The target is the oxo-4-hydroxy-4-carboxy-5-ureidoimidazoline decarboxylase domain-containing protein from a Chloroflexota bacterium.

Target sequence: MSDDLRSVFERSPTLLERLIPRLTADDSPEDVVEKTRVIIEELPETDQIAILEAHPRIGAPVSTLSEPSRREQGAEAEASVLRELMTLQAQYERAFGFRFVVFVAGRSKEQLLPVLRERLTRSRHAELRAGIDAFLAISLDRLRKARAEAR

Starting minibinder sequence: NNNVYLFRSVLKYLRERYAEALEEVKKSGKLTEEQRKELIFLKRQLPQSAANLAKAKRAAAQQ

Modelled complex:
Amino acid sequence: MSDDLRSVFERSPTLLERLIPRLTADDSPEDVVEKTRVIIEELPETDQIAILEAHPRIGAPVSTLSEPSRREQGAEAEASVLRELMTLQAQYERAFGFRFVVFVAGRSKEQLLPVLRERLTRSRHAELRAGIDAFLAISLDRLRKARAEAR
Amino acid sequence: NNNVYLFRSVLKYLRERYAEALEEVKKSGKLTEEQRKELIFLKRQLPQSAANLAKAKRAAAQQ
Repeated sequence: MSDDLRSVFERSPTLLERLIPRLTADDSPEDVVEKTRVIIEELPETDQIAILEAHPRIGAPVSTLSEPSRREQGAEAEASVLRELMTLQAQYERAFGFRFVVFVAGRSKEQLLPVLRERLTRSRHAELRAGIDAFLAISLDRLRKARAEAR
Repeated sequence: NNNVYLFRSVLKYLRERYAEALEEVKKSGKLTEEQRKELIFLKRQLPQSAANLAKAKRAAAQQ
């Protein structure tokens, strides 16, 4: 498993530059994520969108995924499910101007279809917030796992 | 509360990014204001990150 700070935050250098000076030796994963949330809330929308754009699409070719993303996305889906996911994600990006990001939380790609359909019905503002919340949830899970594996 | 992993990763990132940033300036032959600010940031953060790693290692040893 990659311990690289870049892989925890999906190579978001603008975020890392602001976060690193605020980290302390006593920070828990939860402390780190809360500091990250505060930083993101201060960023202009264009930088928030860049954070989302660093994450891969659900169903992206396995060879293009970071190790954490590969583990989170899990097994391959049937071709029809994958095709629908890619179609819906393209619609999402067209509608909102940024990538669909979700904390998979062990769900299959098929189980993500209704999630994506429902999120397509929301406002752009709600979806930007949902994407950032998902990014933070993913980061927390990765930090917790990395800490546990270092034991 | 044991952050040896975190600060080892932070230090690794800072060293790698610093080397990359220097190479970018060398290849372009230019030093933009953004690049100058980044290099100053990276140079300043390296010793601070090393100190945080040392603190994390001491805390872990007392567990």

Nothing here is measured in a lab: the structures are computed, and each effect is judged from the predicted interface.

## Candidate 1

What does Ser9Ala+Asn52Thr do to the starting binder?

Prediction: Binding is improved. In helix 1, Ala9 gives up serine's hydrogen bond to the target's Asp3 backbone but rests against target Asp3 and Leu5. In helix 2, Thr52 settles against target Ala25, and Gln45 reaches target Ile20. Better nonpolar contact may explain the gain, though neither substitution is tested alone. This becomes the template, the best design so far, on which further substitutions are made.

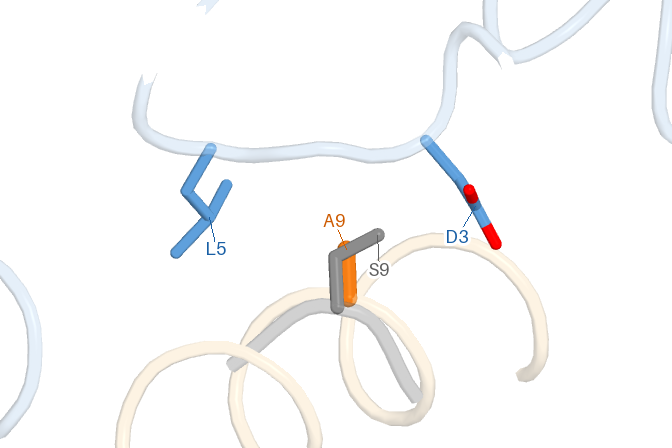
Ser9Ala beside target Asp3 and Leu5, with the old side chain gray, the new one orange and target residues blue. In every panel, a dashed line is a polar contact in that particular model; the discussion ignores those that don't recur across predictions.

## Candidate 2

How does the template respond to Glu20Gln+Phe41Leu?

Prediction: The modelled interaction gets much weaker. Neutral Gln20 loses the salt bridge to target Arg6. Leu41 loses the ring's contacts with target Glu17 and Pro21, perhaps for lack of reach, and binder Gln45 also leaves the target. Either substitution could be responsible, and neither is kept.

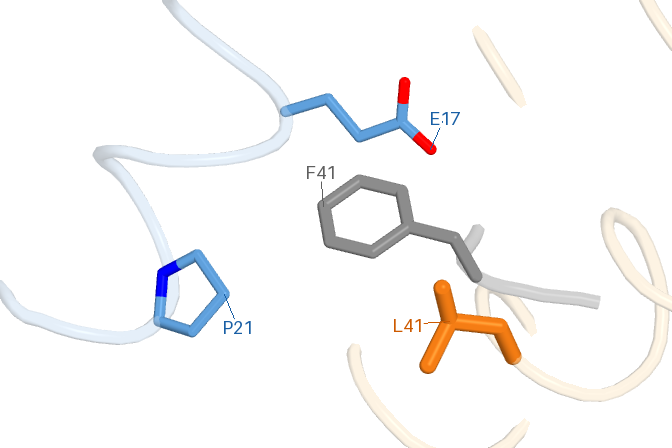
Phe41Leu with target Glu17 and Pro21.

## Candidate 3

What follows from Phe7Thr+Glu16Arg, both in helix 1?

Prediction: Binding is sharply reduced, so the template stays. The binder cannot be placed reliably, leaving only the old contacts as clues. Phe7 covers target Leu23, Thr24 and Ala25, a loop that threonine is probably too small to span. Arg16 might also repel target Arg6.

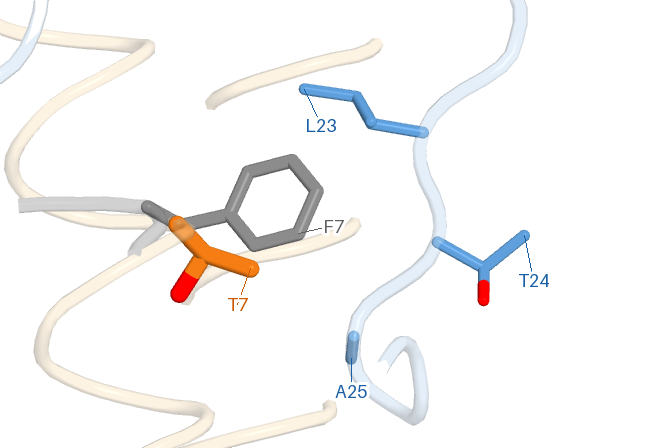
Phe7Thr with target Leu23, Thr24 and Ala25.

## Candidate 4

What happens with Asn1Lys+Val10Phe?

Prediction: The modelled interaction becomes far weaker, and both are dropped. The new contacts are uncertain. In the template, Asn1 only grazes the target, while Val10 sits against target Leu5 and Ile20. A bulky ring may not fit that hydrophobic spot.

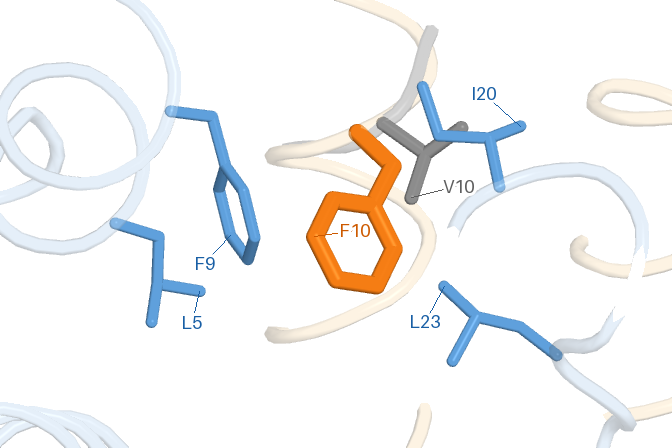
Val10Phe among target Leu5, Phe9, Ile20 and Leu23.

## Candidate 5

How does Leu14His+Gln45Leu, one substitution in each helix, fare?

Prediction: Binding is greatly reduced, with no dependable arrangement of the complex. Both original residues touch target Ile20, and Gln45 also meets target Pro21. Polar histidine may suit this hydrophobic patch poorly, although Leu45 could contribute too. The template stands.

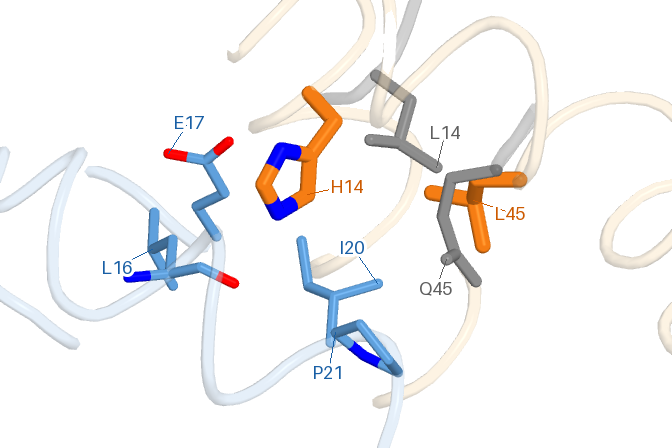
Leu14His+Gln45Leu laid onto the earlier design's pose, with target Leu16, Glu17, Ile20 and Pro21.

## Candidate 6

What does Pro47Lys+Thr52His do in helix 2?

Prediction: The modelled interaction gets stronger. Where threonine touched target Ala25, His52 hydrogen-bonds to the target's Leu23 backbone and lies against its Thr24. Binder Lys55 gains contact with target Ala25 and a salt bridge to target Asp26. Position 47 makes no lasting contact either way, but removing proline may steady the helix. Both substitutions enter the template.

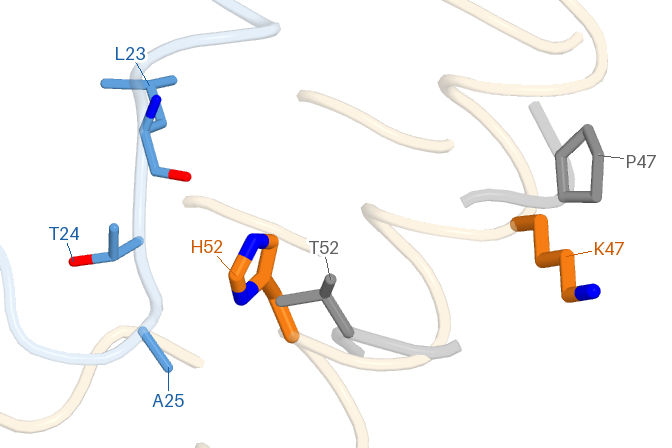
Pro47Lys+Thr52His with target Leu23, Thr24 and Ala25.

## Candidate 7

What is the effect of Tyr5Pro+Leu22Gln in helix 1?

Prediction: Binding is essentially unchanged. Tyr5 lies along target Ala146, Arg147 and Ala150, and proline keeps only the last, suggesting that the ring's extra contacts add little. Position 22 stays off the interface. The template is retained.

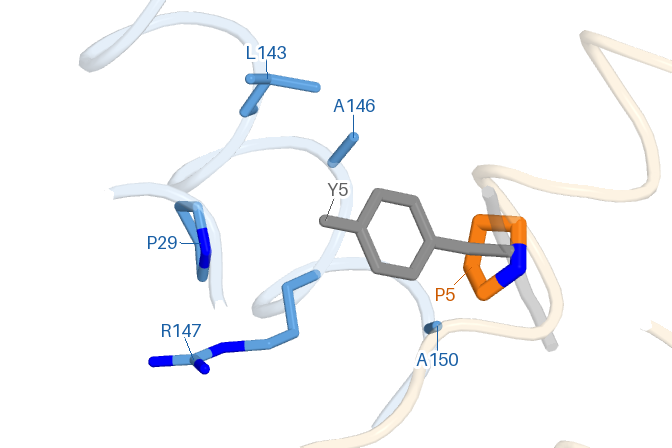
Tyr5Pro with target Pro29, Leu143, Ala146, Arg147 and Ala150.

## Candidate 8

What comes of Glu20Gln+Glu38Thr, which removes two negative charges?

Prediction: Binding is improved, and this becomes the template. Glu38 in helix 2 sits close to target Glu17, so neutral threonine plausibly relieves repulsion without making a contact itself. Position 20 only brushes target Arg6, before and after. Its tolerance of glutamine here casts suspicion on Phe41Leu in candidate 2, although Glu20 had a salt bridge to lose then.

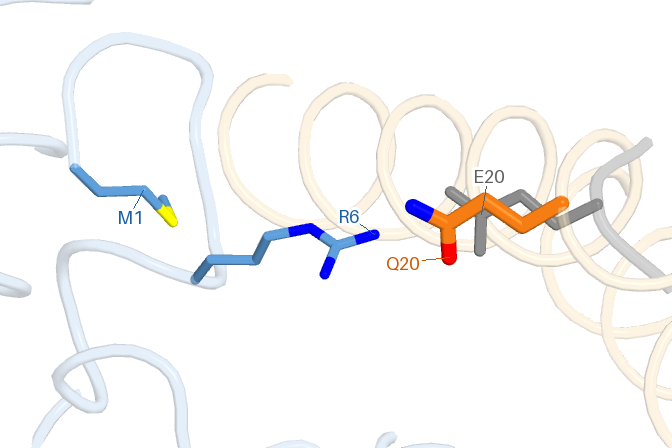
Glu20Gln with target Met1 and Arg6.

## Candidate 9

Where does Phe41Tyr+Ala56Leu lead?

Prediction: The modelled interaction gets weaker. Tyr41 keeps contact with target Pro21 but trades packing against target Glu17 for a hydrogen bond to its backbone. Leu56 meets target Ala25 as binder Lys55 loses it, and binder Lys12 leaves target Asp3. The new contacts apparently do not repay those lost, and the template stays.

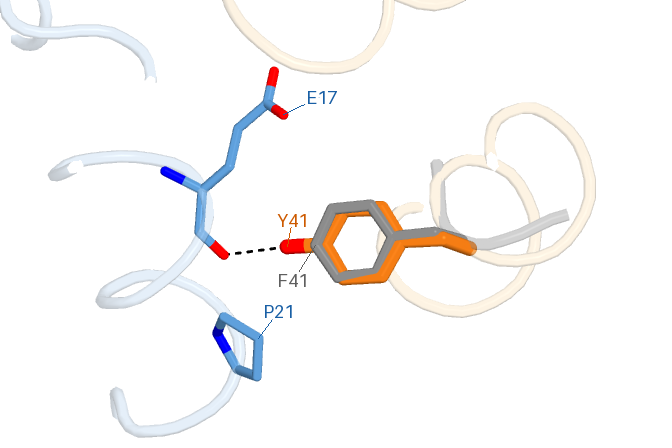
Phe41Tyr with target Glu17 and Pro21.

## Candidate 10

How does Tyr13Val+Arg17Asn in helix 1 turn out?

Prediction: Binding is greatly reduced. Tyr13 spans target Arg6, Leu16, Glu17 and Ile20 and hydrogen-bonds to that glutamate, whereas valine reaches only the arginine. Asn17 replaces a salt bridge to target Glu17 with a hydrogen bond to target Arg6. Losing both broad packing and the glutamate's polar partners probably explains the drop. Neither is kept.

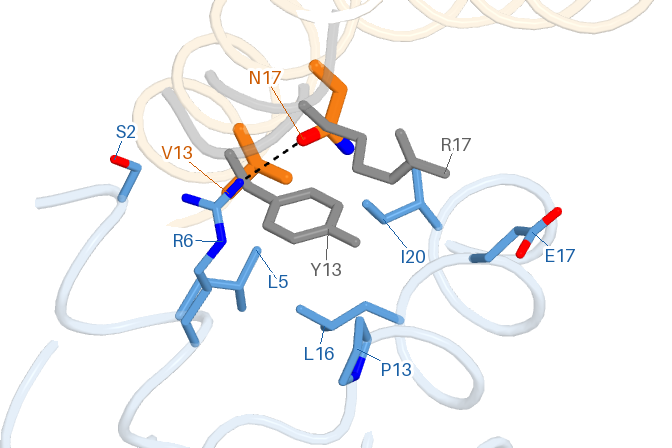
Tyr13Val+Arg17Asn with target residues including Arg6, Leu16, Glu17 and Ile20.

## Candidate 11

What would you expect from Leu6Met+Glu16Tyr?

Prediction: Binding is reduced, leaving the template in place. Position 6 only skims the target with either side chain. Tyr16 cannot make glutamate's salt bridge to target Arg6, which seems the likelier cause. Binder Lys12 also loses touch with target Asp3.

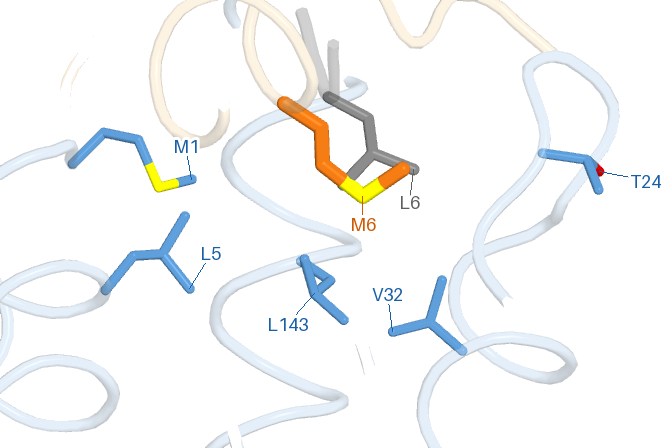
Leu6Met with target Met1, Leu5, Thr24, Val32 and Leu143.

## Candidate 12

What does Ala9Leu+Gln20Gly bring?

Prediction: The modelled interaction stays about the same. Leu9 keeps target Asp3 and Leu5 and adds target Asp4, while Gly20 gives up a marginal contact. A few contacts appear elsewhere, but they do not explain the flat outcome. The template is kept.

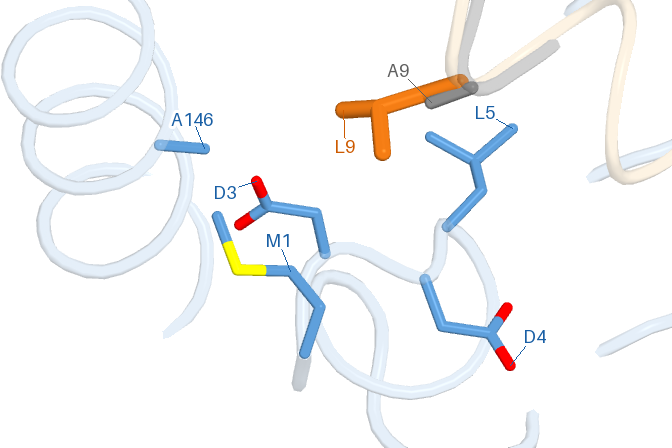
Ala9Leu with target residues including Asp3, Asp4 and Leu5.

## Candidate 13

What happens when the pairing is Tyr13Val+Ala56Leu?

Prediction: The modelled interaction is much weaker, and the pair is discarded. Val13 touches target Glu10 and Leu16 but loses tyrosine's other contacts, while Leu56 again meets target Ala25. Binder Lys12 and Glu16 end up near like charges, target Arg6 and Glu10 respectively. A large loss even with binder Arg17 intact points to Tyr13, though Leu56 may share the blame.

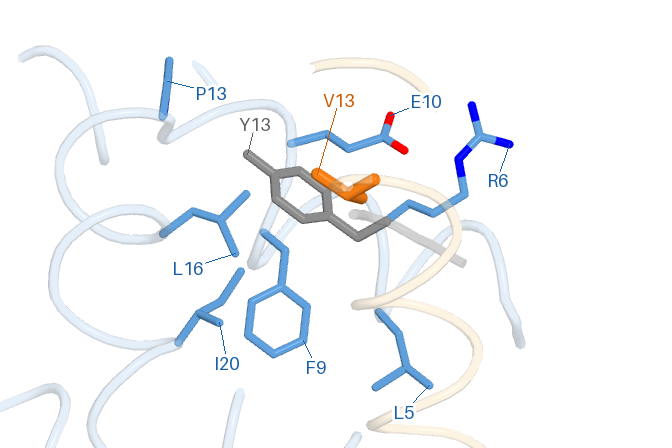
Tyr13Val with target residues including Arg6, Glu10, Leu16 and Ile20.

## Candidate 14

How does Arg17Tyr+Phe41Leu compare with the template?

Prediction: Binding is sharply reduced. Neither new side chain holds on to the target, so the salt bridge to its Glu17 and the packing around its Glu17 and Pro21 disappear. Binder Tyr13 also lets go of that glutamate, suggesting that these three binder positions work together. The template remains.

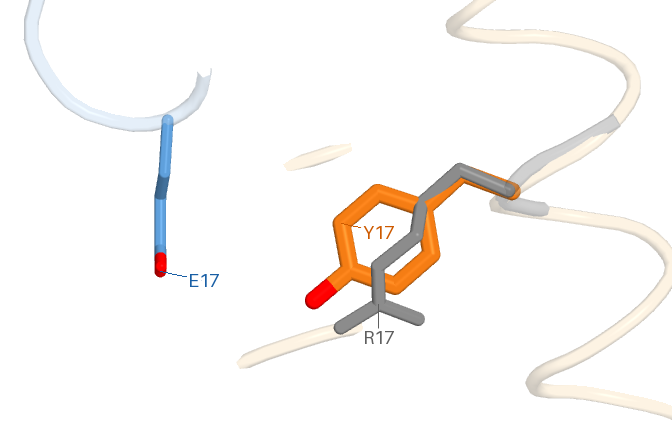
Arg17Tyr with target Glu17.

## Candidate 15

What results from Tyr5Arg+Tyr13Glu?

Prediction: The modelled interaction gets far weaker, and the binder's placement is unreliable. Since position 5 tolerates proline, Glu13 is the likelier cause: it removes the ring and would put a negative charge near target Glu17. Neither substitution is carried forward.

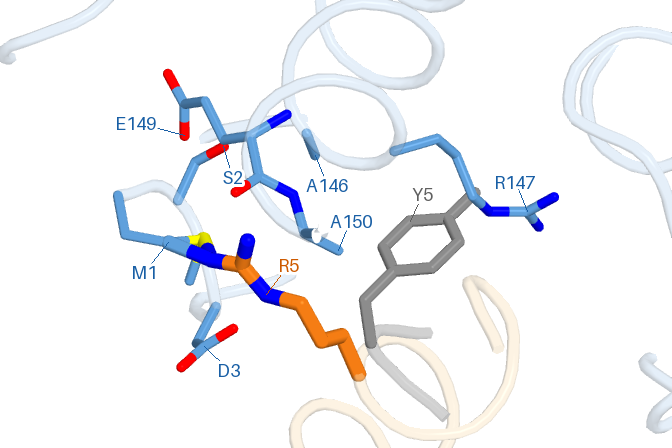
Tyr5Arg with target residues including Ala146, Arg147, Glu149 and Ala150.

## Candidate 16

How does the template take Asn1Met+His52Lys?

Prediction: Binding is roughly unchanged, so the template stays. Met1 loses a hydrogen bond to target Arg147. Lys52 preserves the bond to the target's Leu23 backbone and adds one to its Pro21 backbone, while binder Lys55 loses its salt bridge to target Asp26. These gains and losses may cancel, or may each be small.

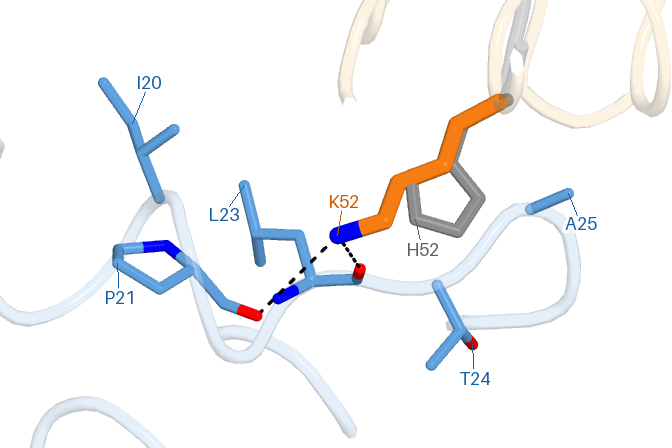
His52Lys with target Ile20, Pro21, Leu23, Thr24 and Ala25.

## The resulting design

The best design is candidate 8, whose predicted binding is far better than the starting binder's. It carries Ser9Ala+Glu20Gln+Glu38Thr+Pro47Lys+Asn52His.

Final sequence: NNNVYLFRAVLKYLRERYAQALEEVKKSGKLTEEQRKTLIFLKRQLKQSAAHLAKAKRAAAQQ

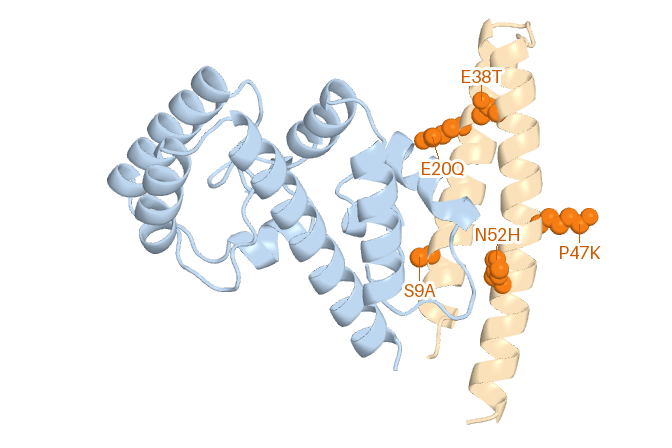
The whole final complex, with the target pale blue, the binder pale orange and side chains that differ from the start as orange spheres.

## What this target wants

Because substitutions come in pairs, each position's role is an inference. The predictions favor a binder that surrounds target Glu17, with tyrosine at 13 for packing and hydrogen bonding, arginine at 17 for a salt bridge, and phenylalanine at 41 extending to target Pro21. They also favor compact Val10 and nonpolar Leu14 against target Ile20, and acidic Glu16 facing target Arg6.

Along the target's Leu23 to Ala25 loop, they favor aromatic Phe7 and a side chain at 52, histidine or lysine, that donates a hydrogen bond to the backbone. Binder positions 1, 5, 9, 20 and 22 appear more forgiving.

The predictions argue against an acid near target Glu17, as at binder position 13 or 38, against shrinking the rings at 7, 13 or 41, and against bulk at 10. Extra contacts alone, such as those from leucine at 9 or 56, do not ensure stronger predicted binding.